Researcher: The target is large ribosomal subunit protein uL6: MAYKASSIIRGMIEGVTNGFIKELNIVGVGYKAAVAGKNLNLALGFSHPVNLPIPTGITVETPKPTIIIIKGIDKEQVGQFAALIRSYKMPEPYLGKGILYKDEKIIRKAGKAAGK

The starting antibody Fv is: VH: QVQLQQSGPELVRPGASVKMSCKASGYTSTDYLMHWVKQRPGQALEWIGMIIFGEATPTLNQKFRGKATLNVDKSSNTAYMQLSSLTSEDSAVYYCARRGPGLKYWGQGTTLTVSS VL: DIQMTQSPASLSASVGETVTITCRASENIYNLLTWYQQKQGKSPQLLVYNADDLAEGVPSRFSGSGSGTQFSLKINSLQPEDFGGYFCQHNFFSSSTFGGGTKLEVK

The two are predicted to dock like this:
Amino acid sequence: MAYKASSIIRGMIEGVTNGFIKELNIVGVGYKAAVAGKNLNLALGFSHPVNLPIPTGITVETPKPTIIIIKGIDKEQVGQFAALIRSYKMPEPYLGKGILYKDEKIIRKAGKAAGK
Amino acid sequence: QVQLQQSGPELVRPGASVKMSCKASGYTSTDYLMHWVKQRPGQALEWIGMIIFGEATPTLNQKFRGKATLNVDKSSNTAYMQLSSLTSEDSAVYYCARRGPGLKYWGQGTTLTVSS
Amino acid sequence: DIQMTQSPASLSASVGETVTITCRASENIYNLLTWYQQKQGKSPQLLVYNADDLAEGVPSRFSGSGSGTQFSLKINSLQPEDFGGYFCQHNFFSSSTFGGGTKLEVK
């Protein structure tokens, strides 16, 4: 209890002073993101754009249509929202398309092309 | 092709704890959302929580705080759920599922029977 | 928490009929609604996501519609393999709610 509560309090203090940030990159022709009001809109080749409400305590910026920056004072919330966004288009191992964390490496299998 | 293999059925006494597993194979993205779902016989699905596989960050349904604990082992690509202080109300089938836009990949379920 | 009210709870129909199942959300969920099929003794299978996008391999006789608080799943010309359970789900960020389910039984 005390250890867990202390860790949570430290994370909140760090968030207020420094902020927690996750950056996502979108790879794929025609795939893009834009912030519109309190929503994040994702064009990912579905029938309609995905319209995600931005949670309280989260700030989202799209400096380019292929870059999503998620900020907040709560590290767990920032990570969870980033993972949610990424889940709408997980990276494809052979084509490299999808929504990736900034430092994420895509594992590409050389044999896939031969089996096509 | 992503496959989720869950551990086998469990028969336990009230008051005990049980730990069940969900091993992912086929596609090895390191950061995805694994969900856990409960279904009692003849009843609706009930969401237990989720965990970010790569960062091991859990979120629980409030109803399952103190009941369920979610963990992952990245090296074996396996998610775990522990249920504690078991009662007959915990007898159910438990599923793991991997999120895309919805829950696209499901394990086969683990049947838990709590019997005195 | 968002409540999902699914109706009807059970439905009897014959092969070849068209049926509609509905879900109502307690507040605006945009198009963030998912439909699943679950046959007895089996895991749920994804049918529709984002309210009206068919999952890979799902027959075109299935269709989803709706936005906001009112959603429907329509099954045209029922086939024998379509009988079973159906569930809707709202799943966003740190919360998820399933509807109560619909049993679709052969008449």
């Amino acid at each position: 209890m005390a250890y867990k509560a202390s860790s949570i309090i430290r994370g909140m203090i760090e968030g207020v002073t420094n902020g927690f940030i996750k950056e996502l990159n979108i790879v794929g022709v025609g795939y893009k993101a834009a912030v519109a009001g309190k929503n994040l809109n994702l064009a990912l080749g579905f029938s309609h754009p995905v319209n995600l409400p931005i949670p309280t305590g989260i700030t989202v910026e799209t400096p380019k249509p292929t870059i999503i920056i998620i900020k907040g004072i709560d590290k767990e919330q920032v990570g969870q929202f980033a993972a949610l966004i990424r889940s709408y288009k997980m990276p494809e191992p052979y084509l490299g398309k999808g929504i990736l964390y900034k430092d994420e490496k895509i594992i590409r299998k050389a044999g896939k092309a031969a089996g096509k | 092709q992503v496959q989720l293999q869950q551990s086998g059925p469990e028969l336990v006494r009230p008051g005990a704890s049980v730990k069940m597993s969900c091993k992912a194979s086929g596609y090895t993205s390191t950061d995805y959302l694994m969900h856990w779902v409960k279904q009692r016989p003849g009843q609706a699905l009930e969401w237990i929580g989720m965990i970010i596989f790569g960062e091991a960050t859990p979120t629980l349904n409030q109803k399952f705080r103190g009941k369920a604990t979610l963990n992952v082992d990245k090296s074996s690509n396996t998610a775990y759920m522990q249920l504690s202080s078991l009662t007959s109300e915990d007898s159910a089938v438990y599923y793991c599922a991997r999120r895309g836009p919805g829950l696209k990949y499901w394990g086969q379920g683990t049947t838990l029977t709590v019997s005195s | 928490d968002i409540q999902m009210t699914q109706s009807p709870a059970s439905l009897s129909a014959s092969v070849g009929e068209t049926v509609t199942i509905t879900c109502r959300a307690s507040e605006n969920i945009y198009n963030l609604l998912t439909w699943y099929q679950q046959k007895q003794g089996k895991s749920p299978q994804l049918l529709v996501y984002n309210a009206d996008d068919l999952a890979e391999g799902v027959p075109s006789r299935f269709s989803g519609s709706g936005s906001g608080t009112q959603f429907s799943l329509k099954i045209n010309s029922l086939q024998p393999e379509d009988f079973g359970g159906y569930f809707c789900q709202h799943n966003f960020f740190s919360s998820s709610t399933f509807g109560g389910g619909t049993k679709l039984e052969v008449k």

Modeller: All structures and binding effects here are computed estimates, untested by experiment.

Researcher: Numbering each chain sequentially, the first round swaps in heavy Tyr32Phe and Leu33Ile. The tyrosine grazes target Arg86 and Met90, and the leucine rests on target Ala83. Would binding differ?

Modeller: Essentially no, by prediction, so the starting sequence remains the working design. Both conservative replacements keep those contacts. Heavy Thr28 takes over target Pro93 from heavy Tyr27, while heavy Tyr27 and Arg99 lose hydrogen bonds to target Pro91 and Ser87, respectively.

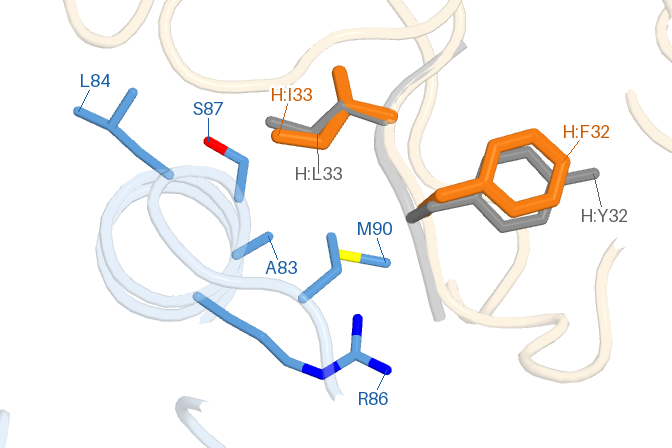
Heavy Tyr32Phe and Leu33Ile near target Ala83, Arg86 and Met90, with old side chains gray, new ones orange and target residues blue. These views use one predicted model apiece and draw its polar contacts as dashes; only those that persist from model to model count as bonds in the text.

Researcher: Heavy Pro101Val changes a contact with target Phe46 and Tyr88, and light Tyr30Arg one with target Pro53. Is the pair better, worse or a tie?

Modeller: Far worse, as modelled. No reliable pose emerges. Losing proline's loop constraint or tyrosine's aromatic packing could each be responsible.

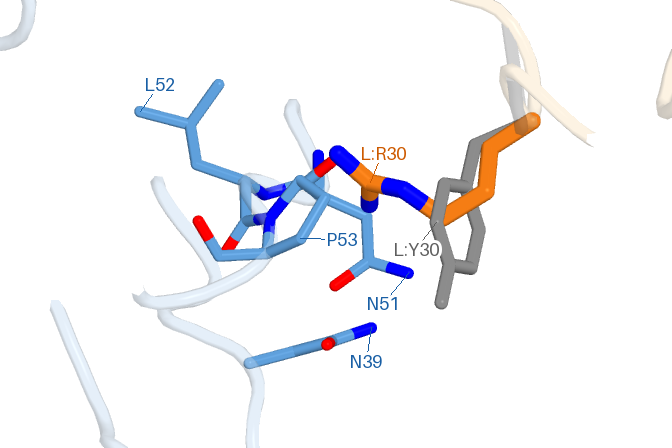
Light Tyr30Arg overlaid on the earlier pose, near target Asn39 and Pro53.

Researcher: Heavy Pro101Phe replaces the same proline, and light Asp52Gly removes a side chain hydrogen-bonded to target His48. True or false: binding strengthens.

Modeller: False; predicted binding is much weaker, with no dependable placement. Phenylalanine may crowd the target's aromatic rings, and glycine cannot supply aspartate's bond.

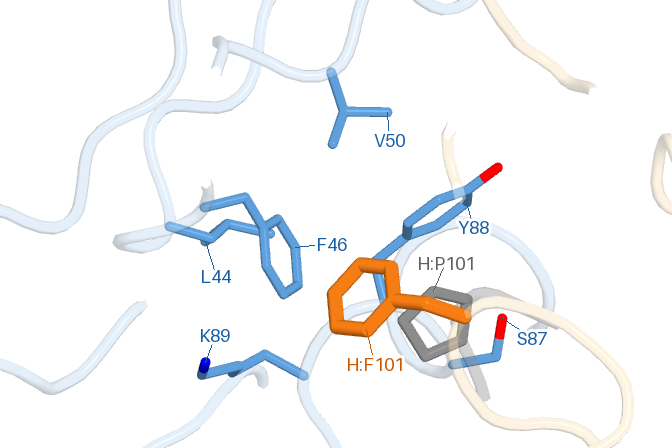
Heavy Pro101Phe overlaid on the earlier pose, near target Phe46 and Tyr88.

Researcher: Light Leu32Val shortens a side chain touching target Leu52, while light Asp52Ser changes the partner of target His48. Does that hurt or help?

Modeller: It hurts predicted binding badly, leaving the pose uncertain. Both shorter side chains might fall short of their partners.

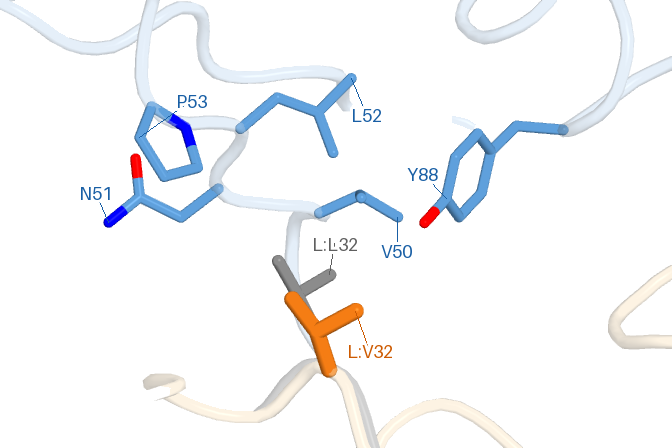
Light Leu32Val overlaid on the earlier pose, near target Leu52.

Researcher: Take heavy Thr57Ser and light Phe93Tyr. The threonine meets target Glu76, and the phenylalanine lies against target Pro55, Gln77, Gln80 and Phe81. Does this favour or disfavour binding?

Modeller: It favours binding in the prediction, and both swaps enter the working design. Light Tyr93 keeps the ring contacts, adds target Leu84 and hydrogen-bonds to target Gln77. Heavy Ser57 bonds to target Gln80, although heavy Tyr27 loses its bond to the target Pro91 backbone. Tyrosine seems suited to a greasy patch with a polar rim, but either swap could drive the gain.

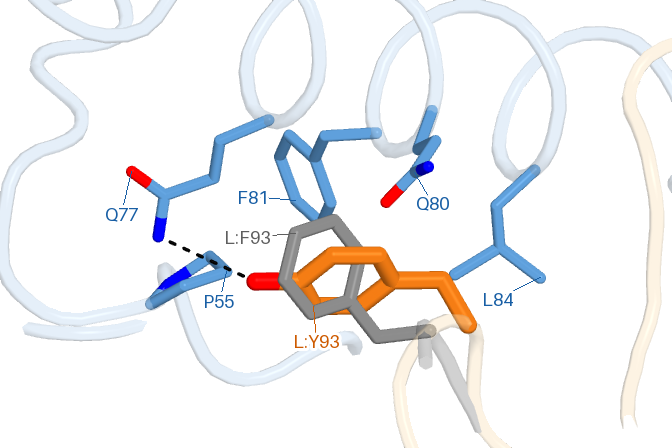
Light Phe93Tyr among target Pro55, Gln77, Gln80, Phe81 and Leu84.

Researcher: What is the net effect of heavy Pro101Arg alone, where proline meets target Phe46 and Tyr88?

Modeller: A large predicted loss, without a trustworthy pose. A long, charged side chain probably substitutes poorly for a compact ring that constrains CDR-H3.

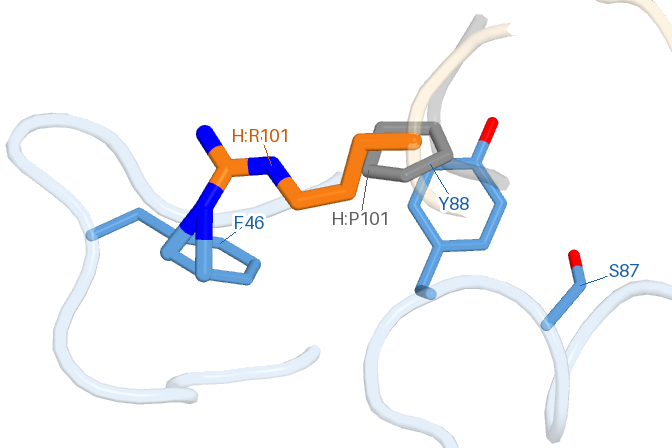
Heavy Pro101Arg beside target Phe46, Ser87 and Tyr88.

Researcher: Would light Leu32Phe, at the contact with target Leu52, make the antibody bind differently?

Modeller: Yes, it is expected to bind far more weakly. Its contacts are unresolved, but since phenylalanine is also hydrophobic, leucine's size and shape probably matter.

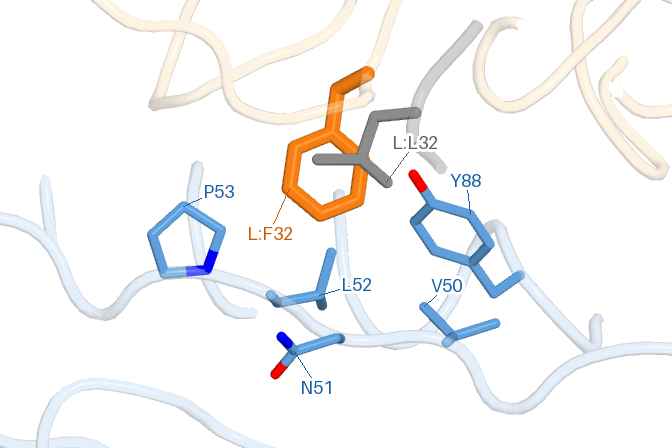
Light Leu32Phe near target Val50, Leu52 and Tyr88.

Researcher: Heavy Thr30Val alters a residue with no steady contact, and heavy Pro101Glu alters the partner of target Phe46 and Tyr88. Better, worse or tie?

Modeller: Much worse, by prediction, with no settled pose. Trading proline for a charge beside aromatic rings is the likelier cause, though the valine may contribute.

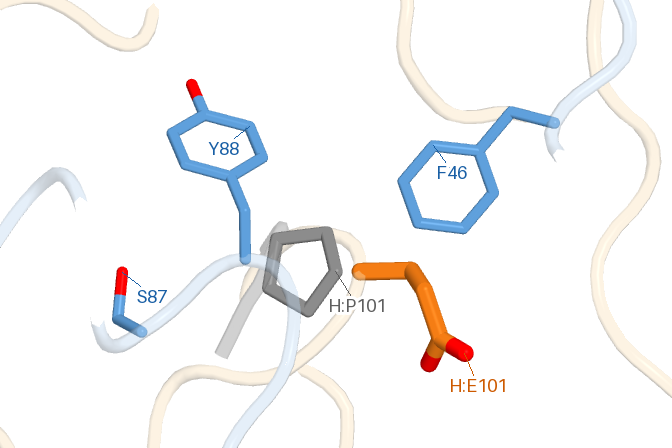
Heavy Pro101Glu beside target Phe46 and Tyr88.

Researcher: Consider heavy Ile52Glu with light Asp53Asn. The isoleucine sits against target Gln80 and Ala83; the aspartate hydrogen-bonds to the backbone and side chain of target Ser47. True or false: binding improves.

Modeller: False; computed binding weakens sharply, and the arrangement is uncertain. Burying glutamate against alanine could be costly, as could neutralising the aspartate.

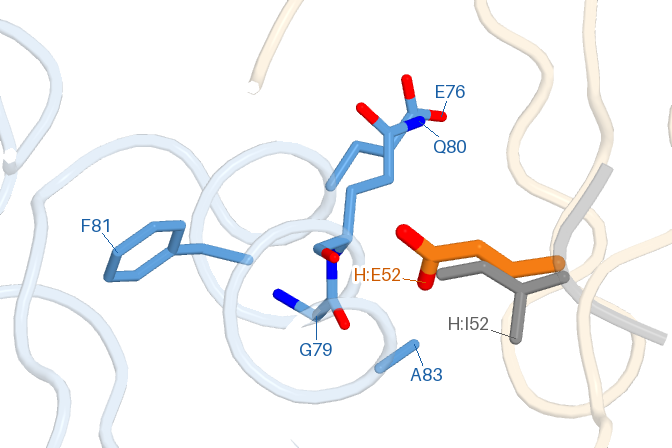
Heavy Ile52Glu overlaid on the earlier pose, near target Gln80 and Ala83.

Researcher: Do heavy Ser29Ile and light Phe92Leu hurt or help? The serine currently brushes target Met90, and the phenylalanine nestles among target Pro53, Pro55, Phe81 and Leu84.

Modeller: They hurt greatly in the model, which cannot place the antibody reliably. Leucine may underfill that hydrophobic patch, though its effect is not isolated.

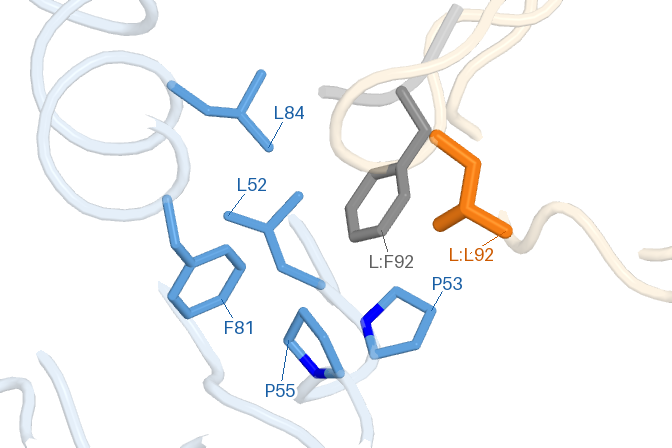
Light Phe92Leu overlaid on the earlier pose, among target Pro53, Pro55, Phe81 and Leu84.

Researcher: Light Ser94Asn changes a residue with no steady target partner. Does it favour or disfavour binding?

Modeller: It favours predicted binding and joins the working design. The asparagine only grazes target Gln80, while light Tyr30 gains contact with target Asn39. These small changes do not clearly explain the gain.

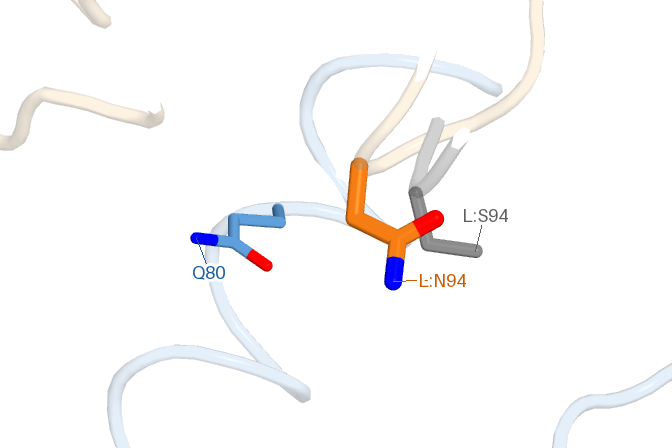
Light Ser94Asn near target Gln80.

Researcher: On this background, what is the net effect of heavy Pro101Arg, with proline still against target Phe46 and Tyr88?

Modeller: Again a large computed loss. This time arginine touches both rings, while light Asp53 loses its packing against target Ser47. Reaching the rings is apparently insufficient, suggesting that proline's shape or rigidity matters.

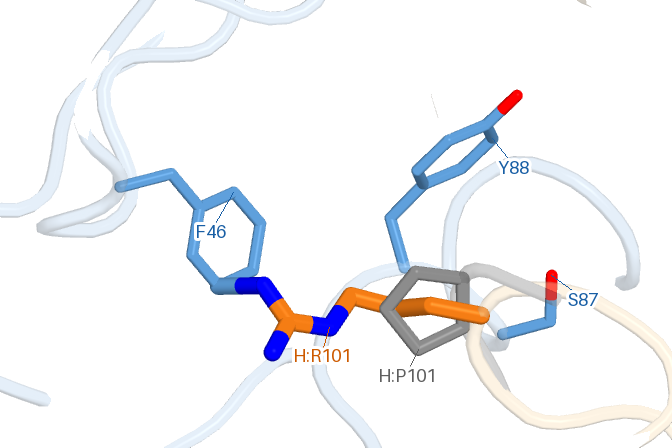
Heavy Pro101Arg with target Phe46, Ser87 and Tyr88.

Researcher: Would heavy Gly100Glu with light Asp53Asn change binding? The glycine skims target Ser87, and the aspartate holds target Ser47.

Modeller: Yes, modelled binding is far weaker. Glutamate reaches target Met90, but asparagine keeps only the backbone bond to target Ser47, and light Tyr30 leaves target Asn39. Either the reduced polar contact or a new charge in CDR-H3 might be responsible.

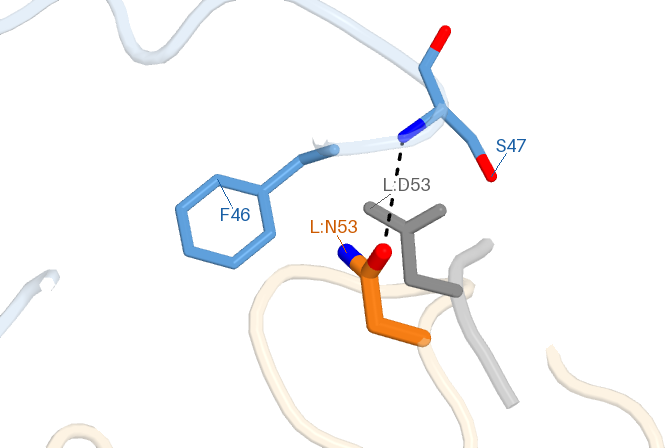
Light Asp53Asn beside target Phe46 and Ser47.

Researcher: Heavy Ile52Met changes the contact with target Gln80 and Ala83, and light Leu32Gly the one with target Leu52. Better, worse or tie?

Modeller: Far worse in the prediction, with no clear pose. Glycine removes the hydrophobic side chain altogether, a plausible cause, but methionine's share is unknown.

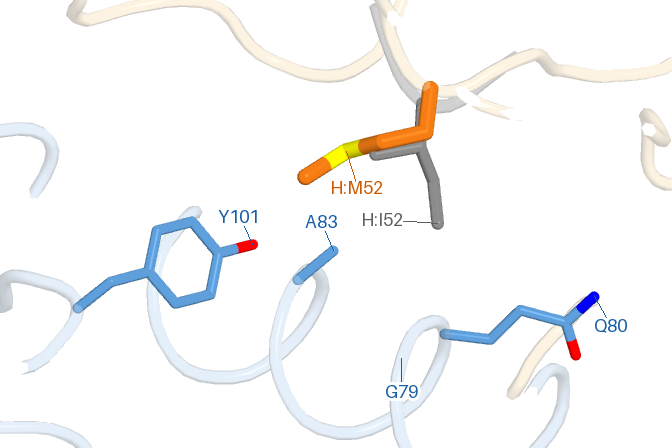
Heavy Ile52Met overlaid on the earlier pose, near target Gly79, Gln80 and Ala83.

Researcher: Heavy Ile52Leu replaces that same isoleucine, and heavy Gly100Ser the glycine skimming target Ser87. True or false: binding strengthens.

Modeller: True, predicted binding improves, and the working design takes both. Leucine covers target Gly79 as well as Gln80 and Ala83, while serine brushes target Ser87 and Met90. Heavy Ser57 bonds to target Gln80 through backbone and side chain, and light Asp53 shifts its packing from target Ser47 to Phe46. Leucine's branching may fit the helix better, but the credit cannot be divided.

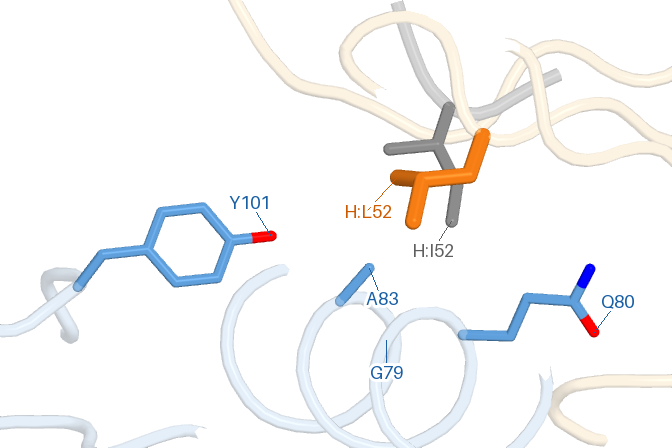
Heavy Ile52Leu beside target Gly79, Gln80 and Ala83.

Researcher: Does heavy Arg99Leu hurt or help? The arginine lies along target Leu84, Ser87 and Tyr88, hydrogen-bonding to the latter two.

Modeller: It hurts severely, as modelled. Leucine scarcely reaches target Ser87 and the pose moves, separating heavy Leu52 from target Ala83 and breaking heavy Ser57's bonds to target Gln80. Arginine's reach and hydrogen-bonding tip probably anchor the antibody on this helix.

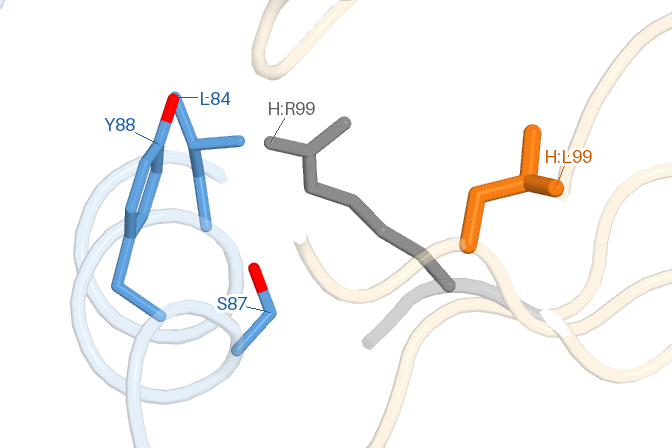
Heavy Arg99Leu near target Leu84, Ser87 and Tyr88.

Researcher: Do light Asp53Asn and Tyr93Phe favour or disfavour binding? The aspartate contacts target Phe46 and Ser47, and the tyrosine bonds to target Gln77 from the patch around Phe81.

Modeller: They disfavour it in the prediction. Asparagine keeps the aspartate's contacts, and phenylalanine keeps the packing but loses the Gln77 bond. Light Asn50 and Phe92 gain contacts with target Tyr88 and Leu52, respectively. The missing hydroxyl is a plausible cause, though the lost charge could also matter.

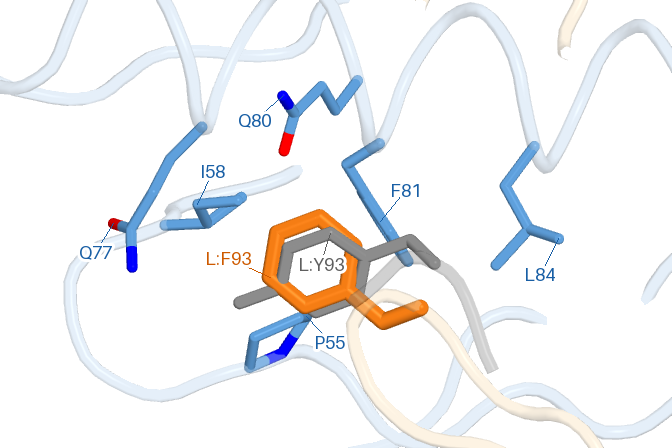
Light Tyr93Phe among target Pro55, Gln77 and Phe81.

Researcher: What is the net effect of heavy Ser29Phe and Arg99Phe? The serine now hydrogen-bonds to target Arg86, and the arginine to target Ser87 and Tyr88.

Modeller: A large expected loss. In a shifted pose, heavy Phe29 has no steady partner and heavy Phe99 meets target Gln80. Heavy Tyr27, Asp31 and Leu33 lose contacts with target Pro93, Arg86 and Ala83, respectively. This fits arginine acting as an anchor, though both swaps may contribute.

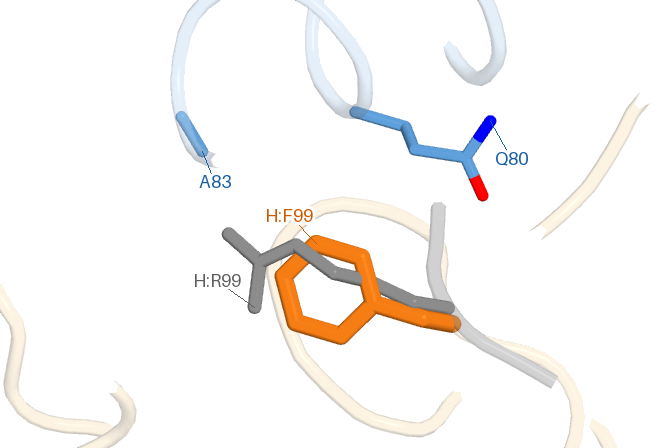
Heavy Arg99Phe near target Gln80 and Ala83, with the old binder overlaid on the new pose.

Researcher: Which design comes out best overall?

Modeller: The one carrying heavy Ile52Leu, Thr57Ser and Gly100Ser with light Phe93Tyr and Ser94Asn. It has a confidently modelled interface and is predicted to bind far better than the start: VH: QVQLQQSGPELVRPGASVKMSCKASGYTSTDYLMHWVKQRPGQALEWIGMILFGEASPTLNQKFRGKATLNVDKSSNTAYMQLSSLTSEDSAVYYCARRSPGLKYWGQGTTLTVSS VL: DIQMTQSPASLSASVGETVTITCRASENIYNLLTWYQQKQGKSPQLLVYNADDLAEGVPSRFSGSGSGTQFSLKINSLQPEDFGGYFCQHNFYNSSTFGGGTKLEVK

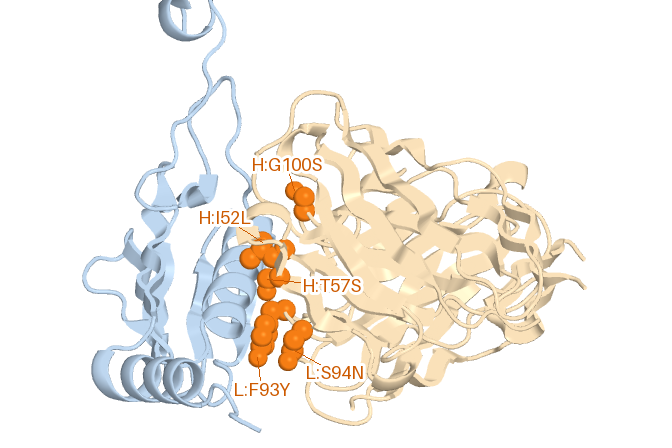
The final complex, with the target pale blue, the binder pale orange and side chains differing from the start as orange spheres.

Researcher: What does this target want from a binder?

Modeller: Along the target's helix, the predictions favour close packing combined with hydrogen bonds. Heavy Arg99 reaches target Ser87 and Tyr88, heavy Leu52 covers target Gly79 and Ala83, and the small hydroxyl residues heavy Ser57 and Thr59 engage target Gln80. The patch around target Pro55, Phe81 and Leu84 appears to suit aromatic rings at light 92 and 93, with tyrosine at 93 bonding to target Gln77. Asparagine is preferred to serine at light 94, for unclear reasons.

They also favour compact heavy Pro101 against target Tyr88, and light Leu32 against target Leu52. Keeping light Asp52 and Asp53 beside target His48 and Ser47 looks prudent, though that evidence comes from paired swaps. The clearest things to avoid are replacing heavy Pro101, trading heavy Arg99 for a hydrophobic residue and putting a bulky ring at light 32.